Student: The target is a response regulatory domain-containing protein, and its site is a mostly helical surface with an adjoining loop.

The target sequence is: MVPQRVIIVEDEYLVALDVEAVLQSMGVETVVIATTLAQAKQAVEDNGADCVLLDVSLSDGKSYDFARRLGSQGIPFGFVSGYGDTTGFPDDLVEAPLLGKPFGENDVIDFVLDLVSAREKAVKE

The starting minibinder is: SVSPEATEVFREVIAVARARARSDEDLDRVKEEARRKFADLFADPNLARNLDRLIRFLKRRLRRRNQ

The predicted pose of the binder on its target:
């Protein structure tokens, strides 16, 4: 149930380290921090992922095309967004799971567990 | 960018804070202990500022948790 490899795609490095600590506390074995979309793509190419937490806006662009790639690969992902990010959200991504900033520790845990559970459901159906 | 050594120190600060800090004053103590334990590292003013930013972030997260 707990994913074993999670990629955090977040350009605020210290925030990413805090989320890493939360994921480790729930039993995630491998947490990869990617501060750019280029790093995130490389991390998936290297070893895949059980789940990806994906900021909507990064310093090197919007994460929409990367999210579409994750979806085509069957990799569970959810967006992490600040205020106002849902305006102009692409229609094909509107159903993607989304966690709003600011969030607490339990919000992150529940979000990750829901992402993994939803994939298991979709595979069985 | 942050070196691997500094990254591990910031991970330790977060781990200590998660284990021990229940107030802003606790987080200030965590900061001061980190500055003493890793004095050579935090002689770099950029890393010292990042430590200050981290502690401010953890204080906001603590207040969110207590709501």
């Amino acid at each position: 149930m707990v994913p074993q490899r999670v990629i955090i795609v977040e350009d605020e490095y210290l925030v990413a380290l805090d989320v890493e600590a939360v994921l480790q506390s729930m039993g995630v074995e491998t947490v990869v921090i990617a501060t750019t979309l280029a790093q995130a793509k490389q991390a998936v190419e290297d070893n895949g992922a059980d789940c990806v937490l994906l900021d909507v806006s990064l310093s090197d662009g919007k994460s929409y095309d990367f999210a579409r790639r994750l979806g085509s690969q069957g990799i569970p992902f959810g967006f992490v967004s600040g205020y106002g990010d849902t305006t102009g959200f692409p229609d094909d991504l509107v159903e993607a799971p989304l966690l709003g900033k600011p969030f607490g520790e339990n919000d992150v845990i529940d979000f990750v567990l829901d992402l993994v559970s939803a994939r298991e459901k979709a595979v069985k159906e | 960018s942050v070196s691997p050594e500094a990254t591990e120190v910031f991970r330790e600060v977060i781990a200590v804070a998660r284990a021990r800090a229940r107030s802003d004053e606790d987080l200030d103590r965590v900061k001061e202990e980190a500055r003493r334990k890793f004095a050579d590292l935090f002689a770099d003013p950029n890393l010292a500022r990042n430590l200050d930013r981290l502690i401010r972030f953890l204080k906001r997260r603590l207040r969110r948790r207590n709501q």

How do they meet?

Tutor: Binder helices 1 and 4 cover the target's hydrophobic Tyr13, Leu14, Val15 and Leu17. They also reach its acidic Asp18, Glu20, Glu105 and Asp107, and its loop from Pro102 to Gly104. Every structure and binding outcome here is computed, not measured.

Student: With the start as our working design, what does R11M+L54V do?

Tutor: Binder Arg11 rests on target Leu17 and forms a salt bridge with Glu20, while binder Leu54 touches target Leu14. This design is predicted to bind far worse, with no reliable placement. Losing a charge pair and shortening a hydrophobic side chain could both contribute.

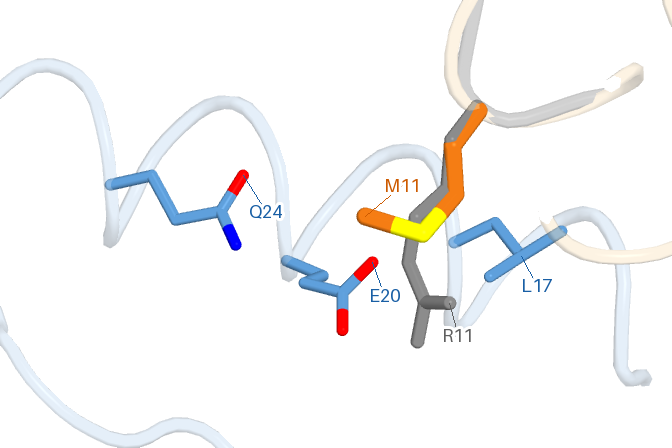
R11M on the earlier pose, with the old side chain gray, the new one orange, and target Leu17, Glu20 and Gln24 blue. These views use one predicted model apiece and draw its polar contacts as dashes; only those that persist from model to model count as bonds in the text.

Student: What about R65D?

Tutor: Binder Arg65, in helix 4, has a salt bridge with target Glu105. The design is predicted to bind far better and becomes the working design. Asp65 lies against target Gly104 and hydrogen-bonds to the Glu105 backbone, while binder Ile14 gains contact with target Asp18, and binder Arg61 with Gly104. A short hydrogen-bond acceptor may let the helix sit more snugly.

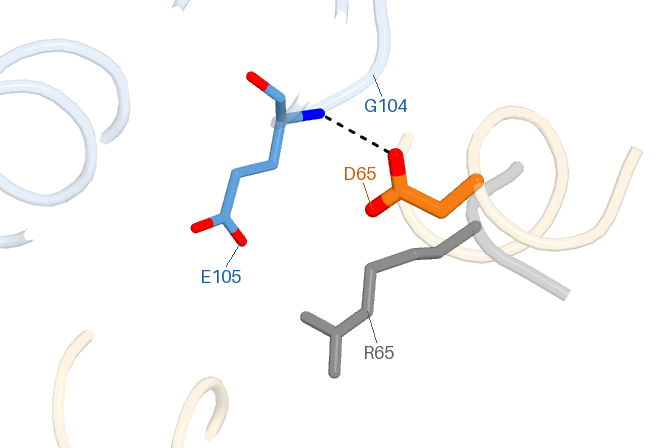
R65D beside target Gly104 and Glu105.

Student: And I14T?

Tutor: Binder Ile14, in helix 1, sits against target Leu17 and Asp18. With threonine, the design is predicted to bind far worse and finds no dependable pose. A smaller, polar side chain probably covers Leu17 poorly.

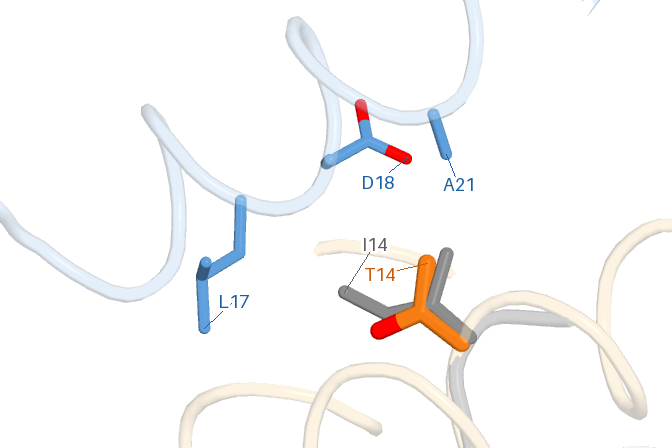
I14T on the earlier pose, with target Leu17, Asp18 and Ala21.

Student: How does R11E+R61T fare?

Tutor: Binder Arg11 pairs with target Glu20. Binder Arg61 pairs with target Asp18 and touches Phe103, Gly104 and Glu105. Predicted binding is far worse, and the placement is uncertain. Removing both positive charges and adding an acid near Glu20 likely suits this acidic surface badly.

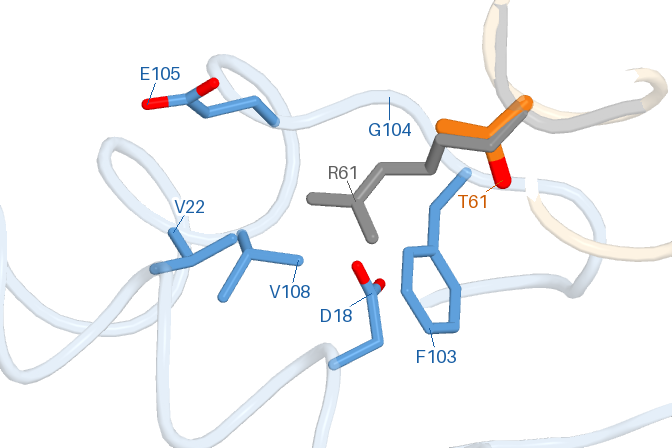
R61T on the earlier pose, with target Asp18, Phe103, Gly104 and Glu105.

Student: What happens with R18M+R64G?

Tutor: Binder Arg18 touches target Ala21 and Val22, hydrogen-bonds to Ser25 and pairs with Glu105. Binder Arg64 meets target Phe103 and pairs with Asp107. This design is predicted to bind far worse, without a trustworthy pose. Neither replacement can form a salt bridge, and glycine may also loosen helix 4.

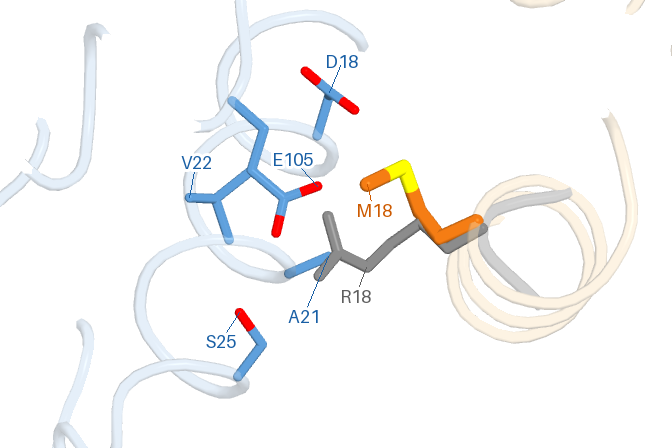
R18M on the earlier pose, with target Ala21, Val22, Ser25 and Glu105.

Student: And L54G+R61H?

Tutor: Binder Leu54 covers target Leu14, and binder Arg61 pairs with target Asp18. The combination is predicted to bind worse. Gly54 only grazes Leu14, while His61 lies along target Lys101, Pro102 and Phe103, hydrogen-bonding to the Phe103 backbone. Binder Arg18 takes up Asp18 but leaves target Ala21. The new contacts apparently fail to offset the losses.

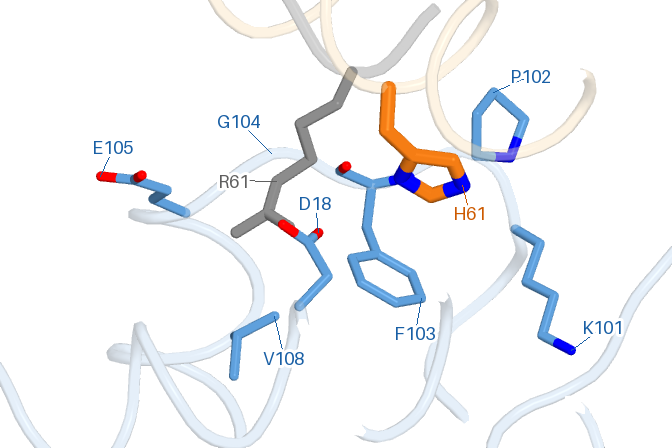
R61H with target Asp18, Lys101, Pro102 and Phe103.

Student: What does T7I+L54I give?

Tutor: Binder Thr7, in helix 1, touches target Tyr13 and Leu17 and hydrogen-bonds to that tyrosine. Binder Leu54 meets target Leu14. The design is predicted to bind worse. Ile7 keeps only Leu17, and Ile54 still reaches Leu14. Binder Arg53 gains target Glu12 and Leu14, but binder Phe57 loses target Val15. The losses at Tyr13 or Val15 may be responsible, though neither edit is isolated.

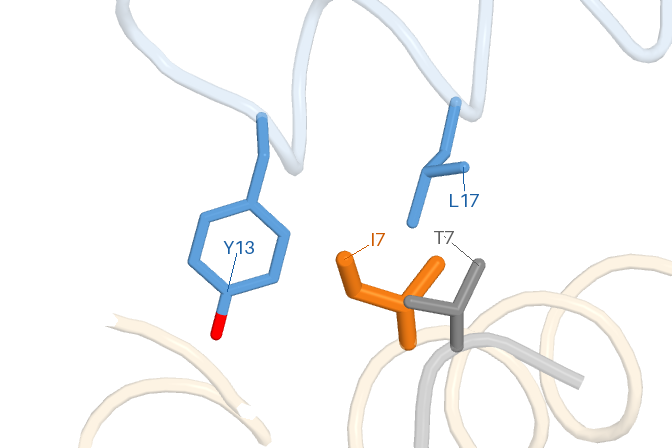
T7I beside target Tyr13 and Leu17.

Student: What about D65P?

Tutor: Binder Asp65 touches target Gly104 and bonds to the Glu105 backbone. The proline design is predicted to bind far worse. Pro65 makes no lasting contact with the target. Its side chain cannot accept that hydrogen bond, and it may distort the end of the helix.

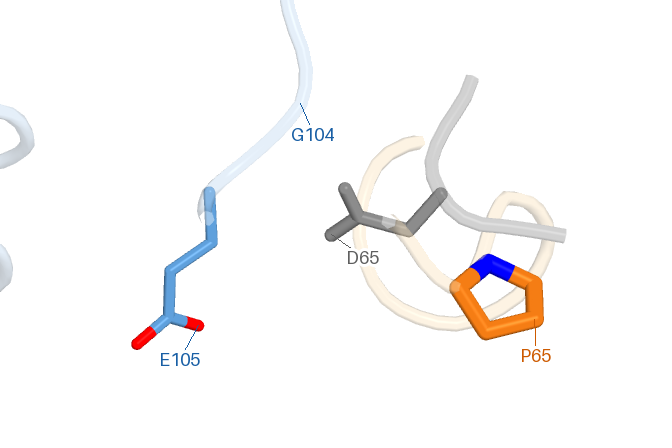
D65P beside target Gly104 and Glu105.

Student: And R61P?

Tutor: Binder Arg61 links target Asp18 with the stretch from Phe103 to Glu105. Binding is predicted to be far worse, and no convincing pose emerges. Proline removes the charge and, lacking a backbone amide hydrogen, probably disrupts helix 4.

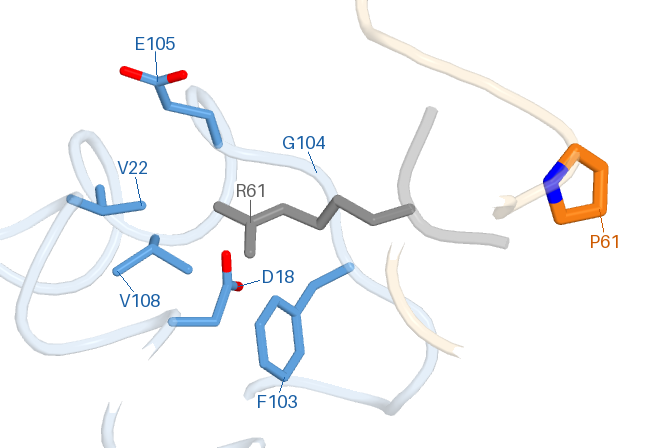
R61P on the earlier pose, with target Asp18, Phe103, Gly104 and Glu105.

Student: How does F57Y+R64V compare?

Tutor: In helix 4, binder Phe57 rests on target Val15 and Asp18, while binder Arg64 touches target Phe103 and pairs with Asp107. This is predicted to bind better, so both edits join the working design. Tyr57 keeps the ring's contacts and adds a hydrogen bond to Asp18. Val64 fits against target Pro102, Phe103 and Gly104, although binder Asp65 loses Gly104. The added bond, the wider loop contact or both may outweigh the lost salt bridge.

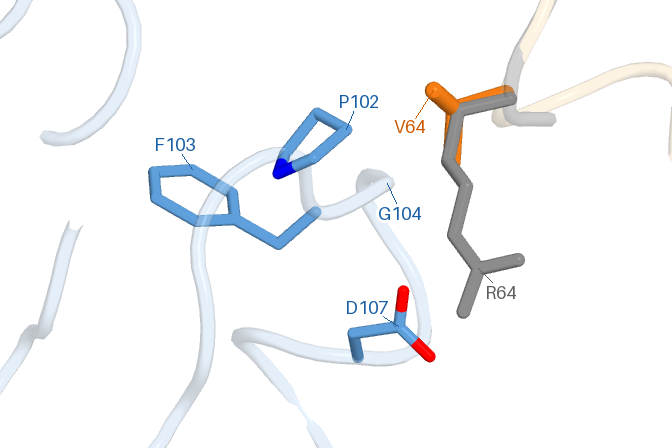
R64V with target Pro102, Phe103, Gly104 and Asp107.

Student: What does R11Y+R18Q do?

Tutor: Binder Arg11 holds target Leu17 and Glu20, and binder Arg18 holds target Ala21, Ser25 and Glu105. The design is predicted to bind far worse and cannot be placed reliably. Both replacements can hydrogen-bond but are neutral, which suggests that polarity alone is insufficient at one or both positions.

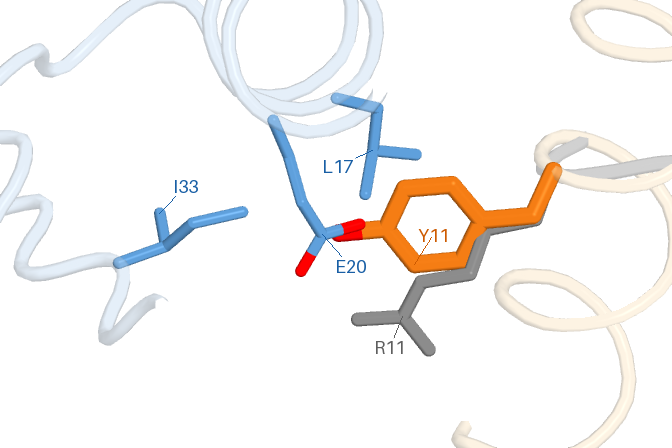
R11Y on the earlier pose, with target Leu17, Glu20 and Ile33.

Student: And R61P+D65E?

Tutor: Binder Arg61 pairs with target Asp18 and touches Gly104. Binder Asp65 bonds to the backbone of target Glu105, close to its negative charge. Here the prediction is far worse binding. Pro61 just brushes target Pro102, and Glu65 has no stable contact. Proline alone was damaging in an earlier design, so the longer acid's share is unclear.

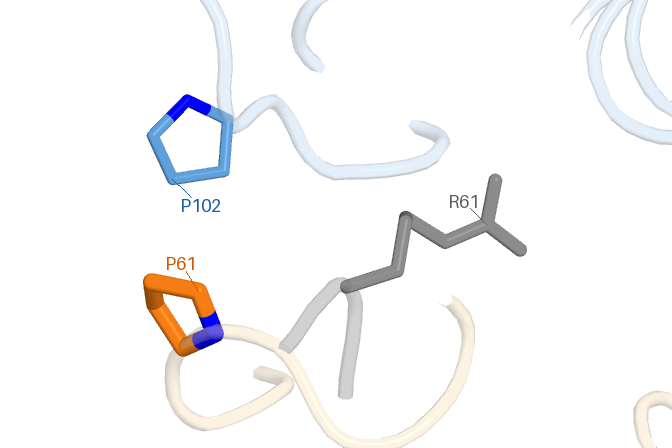
R61P near target Pro102, with the old binder laid onto the new pose.

Student: What about V2F+R60V?

Tutor: Binder Val2, in the opening loop, touches target Tyr13, while binder Arg60 in helix 4 has no consistent target partner. The pair is predicted to bind better and is carried into the working design. Phe2 spans target Tyr13 and Leu14, and Val60 reaches target Pro102. Binder Ser1 also meets Tyr13, though binder Thr7 loses its hydrogen bond there. Broader hydrophobic coverage at either end of the site plausibly helps.

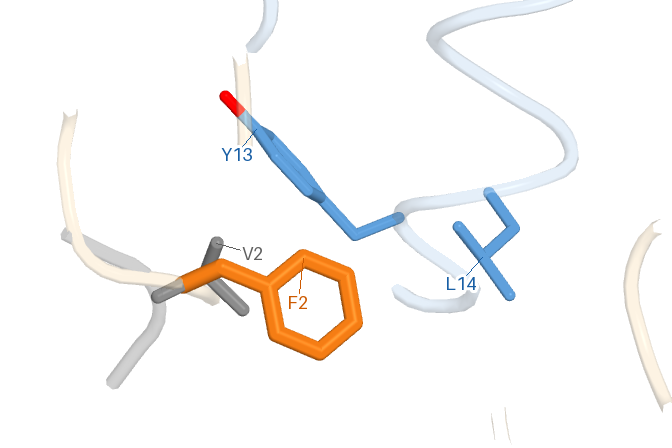
V2F beside target Tyr13 and Leu14.

Student: How does R18W+R61G fare?

Tutor: Binder Arg18 and Arg61 form salt bridges with target Glu105 and Asp18, respectively. This design is predicted to bind far worse, with no settled pose. Besides the lost charges, tryptophan's bulk and glycine's flexibility could each hurt.

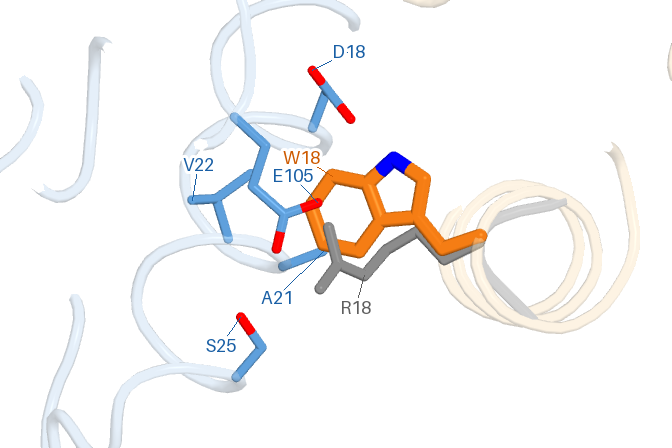
R18W on the earlier pose, with target Ala21, Val22, Ser25 and Glu105.

Student: And F2A+R11W?

Tutor: Binder Phe2 covers target Tyr13 and Leu14, and binder Arg11 meets target Leu17 and Glu20. Modelled binding is far worse, and the arrangement is unresolved. Alanine offers little surface and tryptophan cannot form a salt bridge, so either edit may contribute.

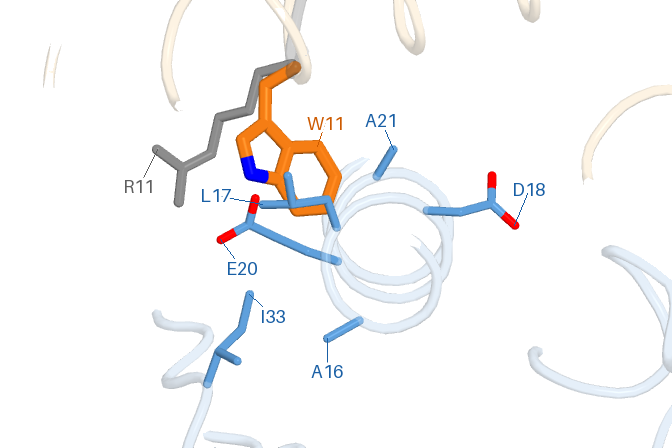
R11W on the earlier pose, with target Ala16, Leu17, Glu20 and Ile33.

Student: What does R11F do alone?

Tutor: Binder Arg11 lays its chain on target Leu17 and offers its charge to Glu20. The design is predicted to bind far worse. The binder adopts a different pose, with Phe11 against target Tyr13, Ala16, Ile33 and Thr35. This suggests that the salt bridge helps set the binder's orientation, which fits the other replacements here.

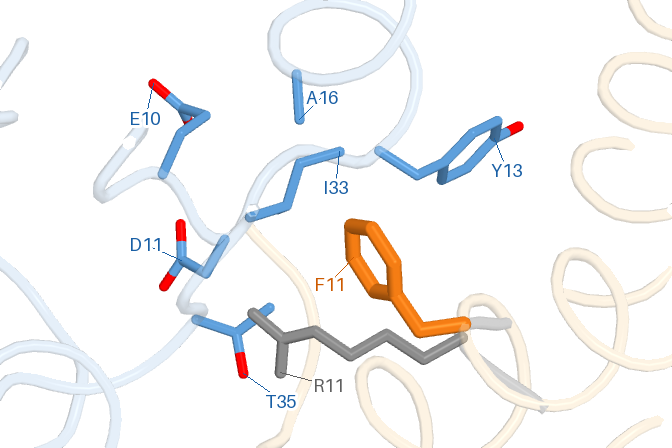
R11F with target Tyr13, Ala16, Ile33 and Thr35, the old binder laid onto the new pose.

Student: And F2L?

Tutor: Binder Phe2 touches target Tyr13 and Leu14. The leucine design is predicted to bind about as well, and the working design keeps Phe2. Leu2 retains only Tyr13, and binder Ser1 loses its contact there, so the missing contacts seem to matter little.

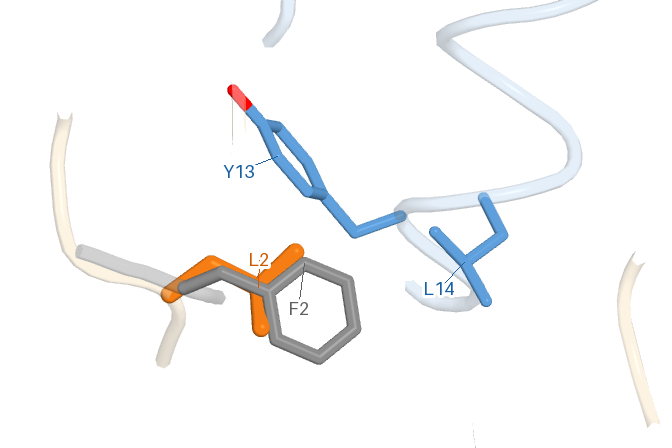
F2L beside target Tyr13 and Leu14.

Student: What happens with R18S?

Tutor: Binder Arg18 reaches from helix 1 to target Ala21, Ser25 and Glu105. With serine, binding is predicted to be worse. Ser18 has no persistent target contact, presumably because it is too short to cross the gap.

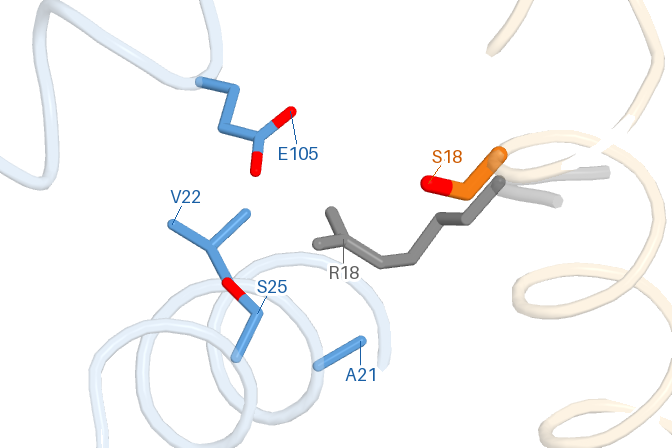
R18S with target Ala21, Val22, Ser25 and Glu105.

Student: What about R61N?

Tutor: Binder Arg61 pairs with target Asp18 and lies against Gly104. This design is predicted to bind worse. Asn61 hydrogen-bonds to the backbone of target Phe103, while binder Arg18 picks up Asp18 and gives up target Ala21 and Ser25. As with histidine, the rearrangement seems to compensate only partly.

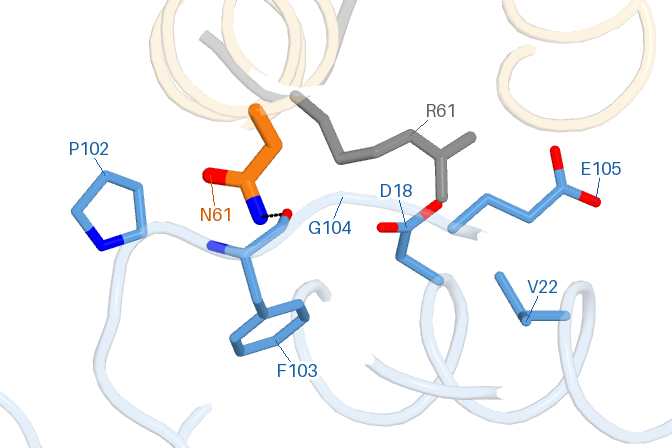
R61N with target Asp18, Phe103, Gly104 and Glu105.

Student: Which design ranks highest overall?

Tutor: The one carrying V2F+F57Y+R60V+R64V+R65D. It is predicted to bind far better than the start, with a confidently modelled interface.

Its sequence is: SFSPEATEVFREVIAVARARARSDEDLDRVKEEARRKFADLFADPNLARNLDRLIRYLKVRLRVDNQ

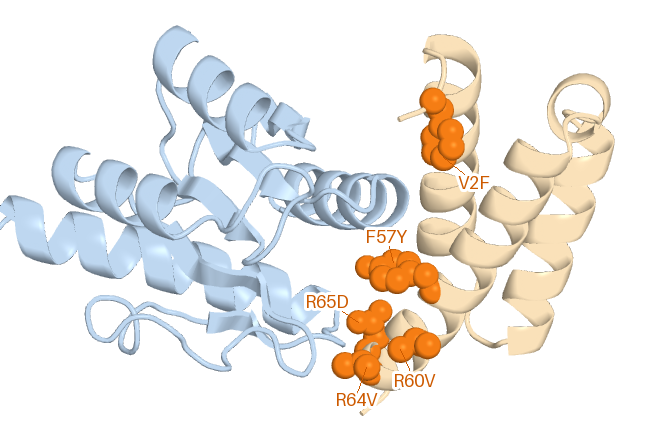
The whole final complex, with the target pale blue, the binder pale orange and side chains that differ from the start as orange spheres.

Student: So what does this target want from a binder?

Tutor: The predictions favor arginines at binder positions 11, 18 and 61, facing target Glu20, Glu105 and Asp18, respectively. They also favor covering the target's hydrophobic patch, with binder Ile14 on Leu17, binder Phe10 and Leu54 on Leu14, and phenylalanine or leucine at position 2 on Tyr13. Phe10 is never varied, so its role rests on contacts alone.

Near the target loop, they favor shorter side chains, most clearly binder Asp65 bonding to the target backbone. Binder Val60 and Val64 on that loop, and binder Tyr57 bonding to target Asp18, have support only from paired edits. The predictions argue against replacing the three arginines, putting a small polar residue at position 14, or placing proline at 61 or 65 in helix 4.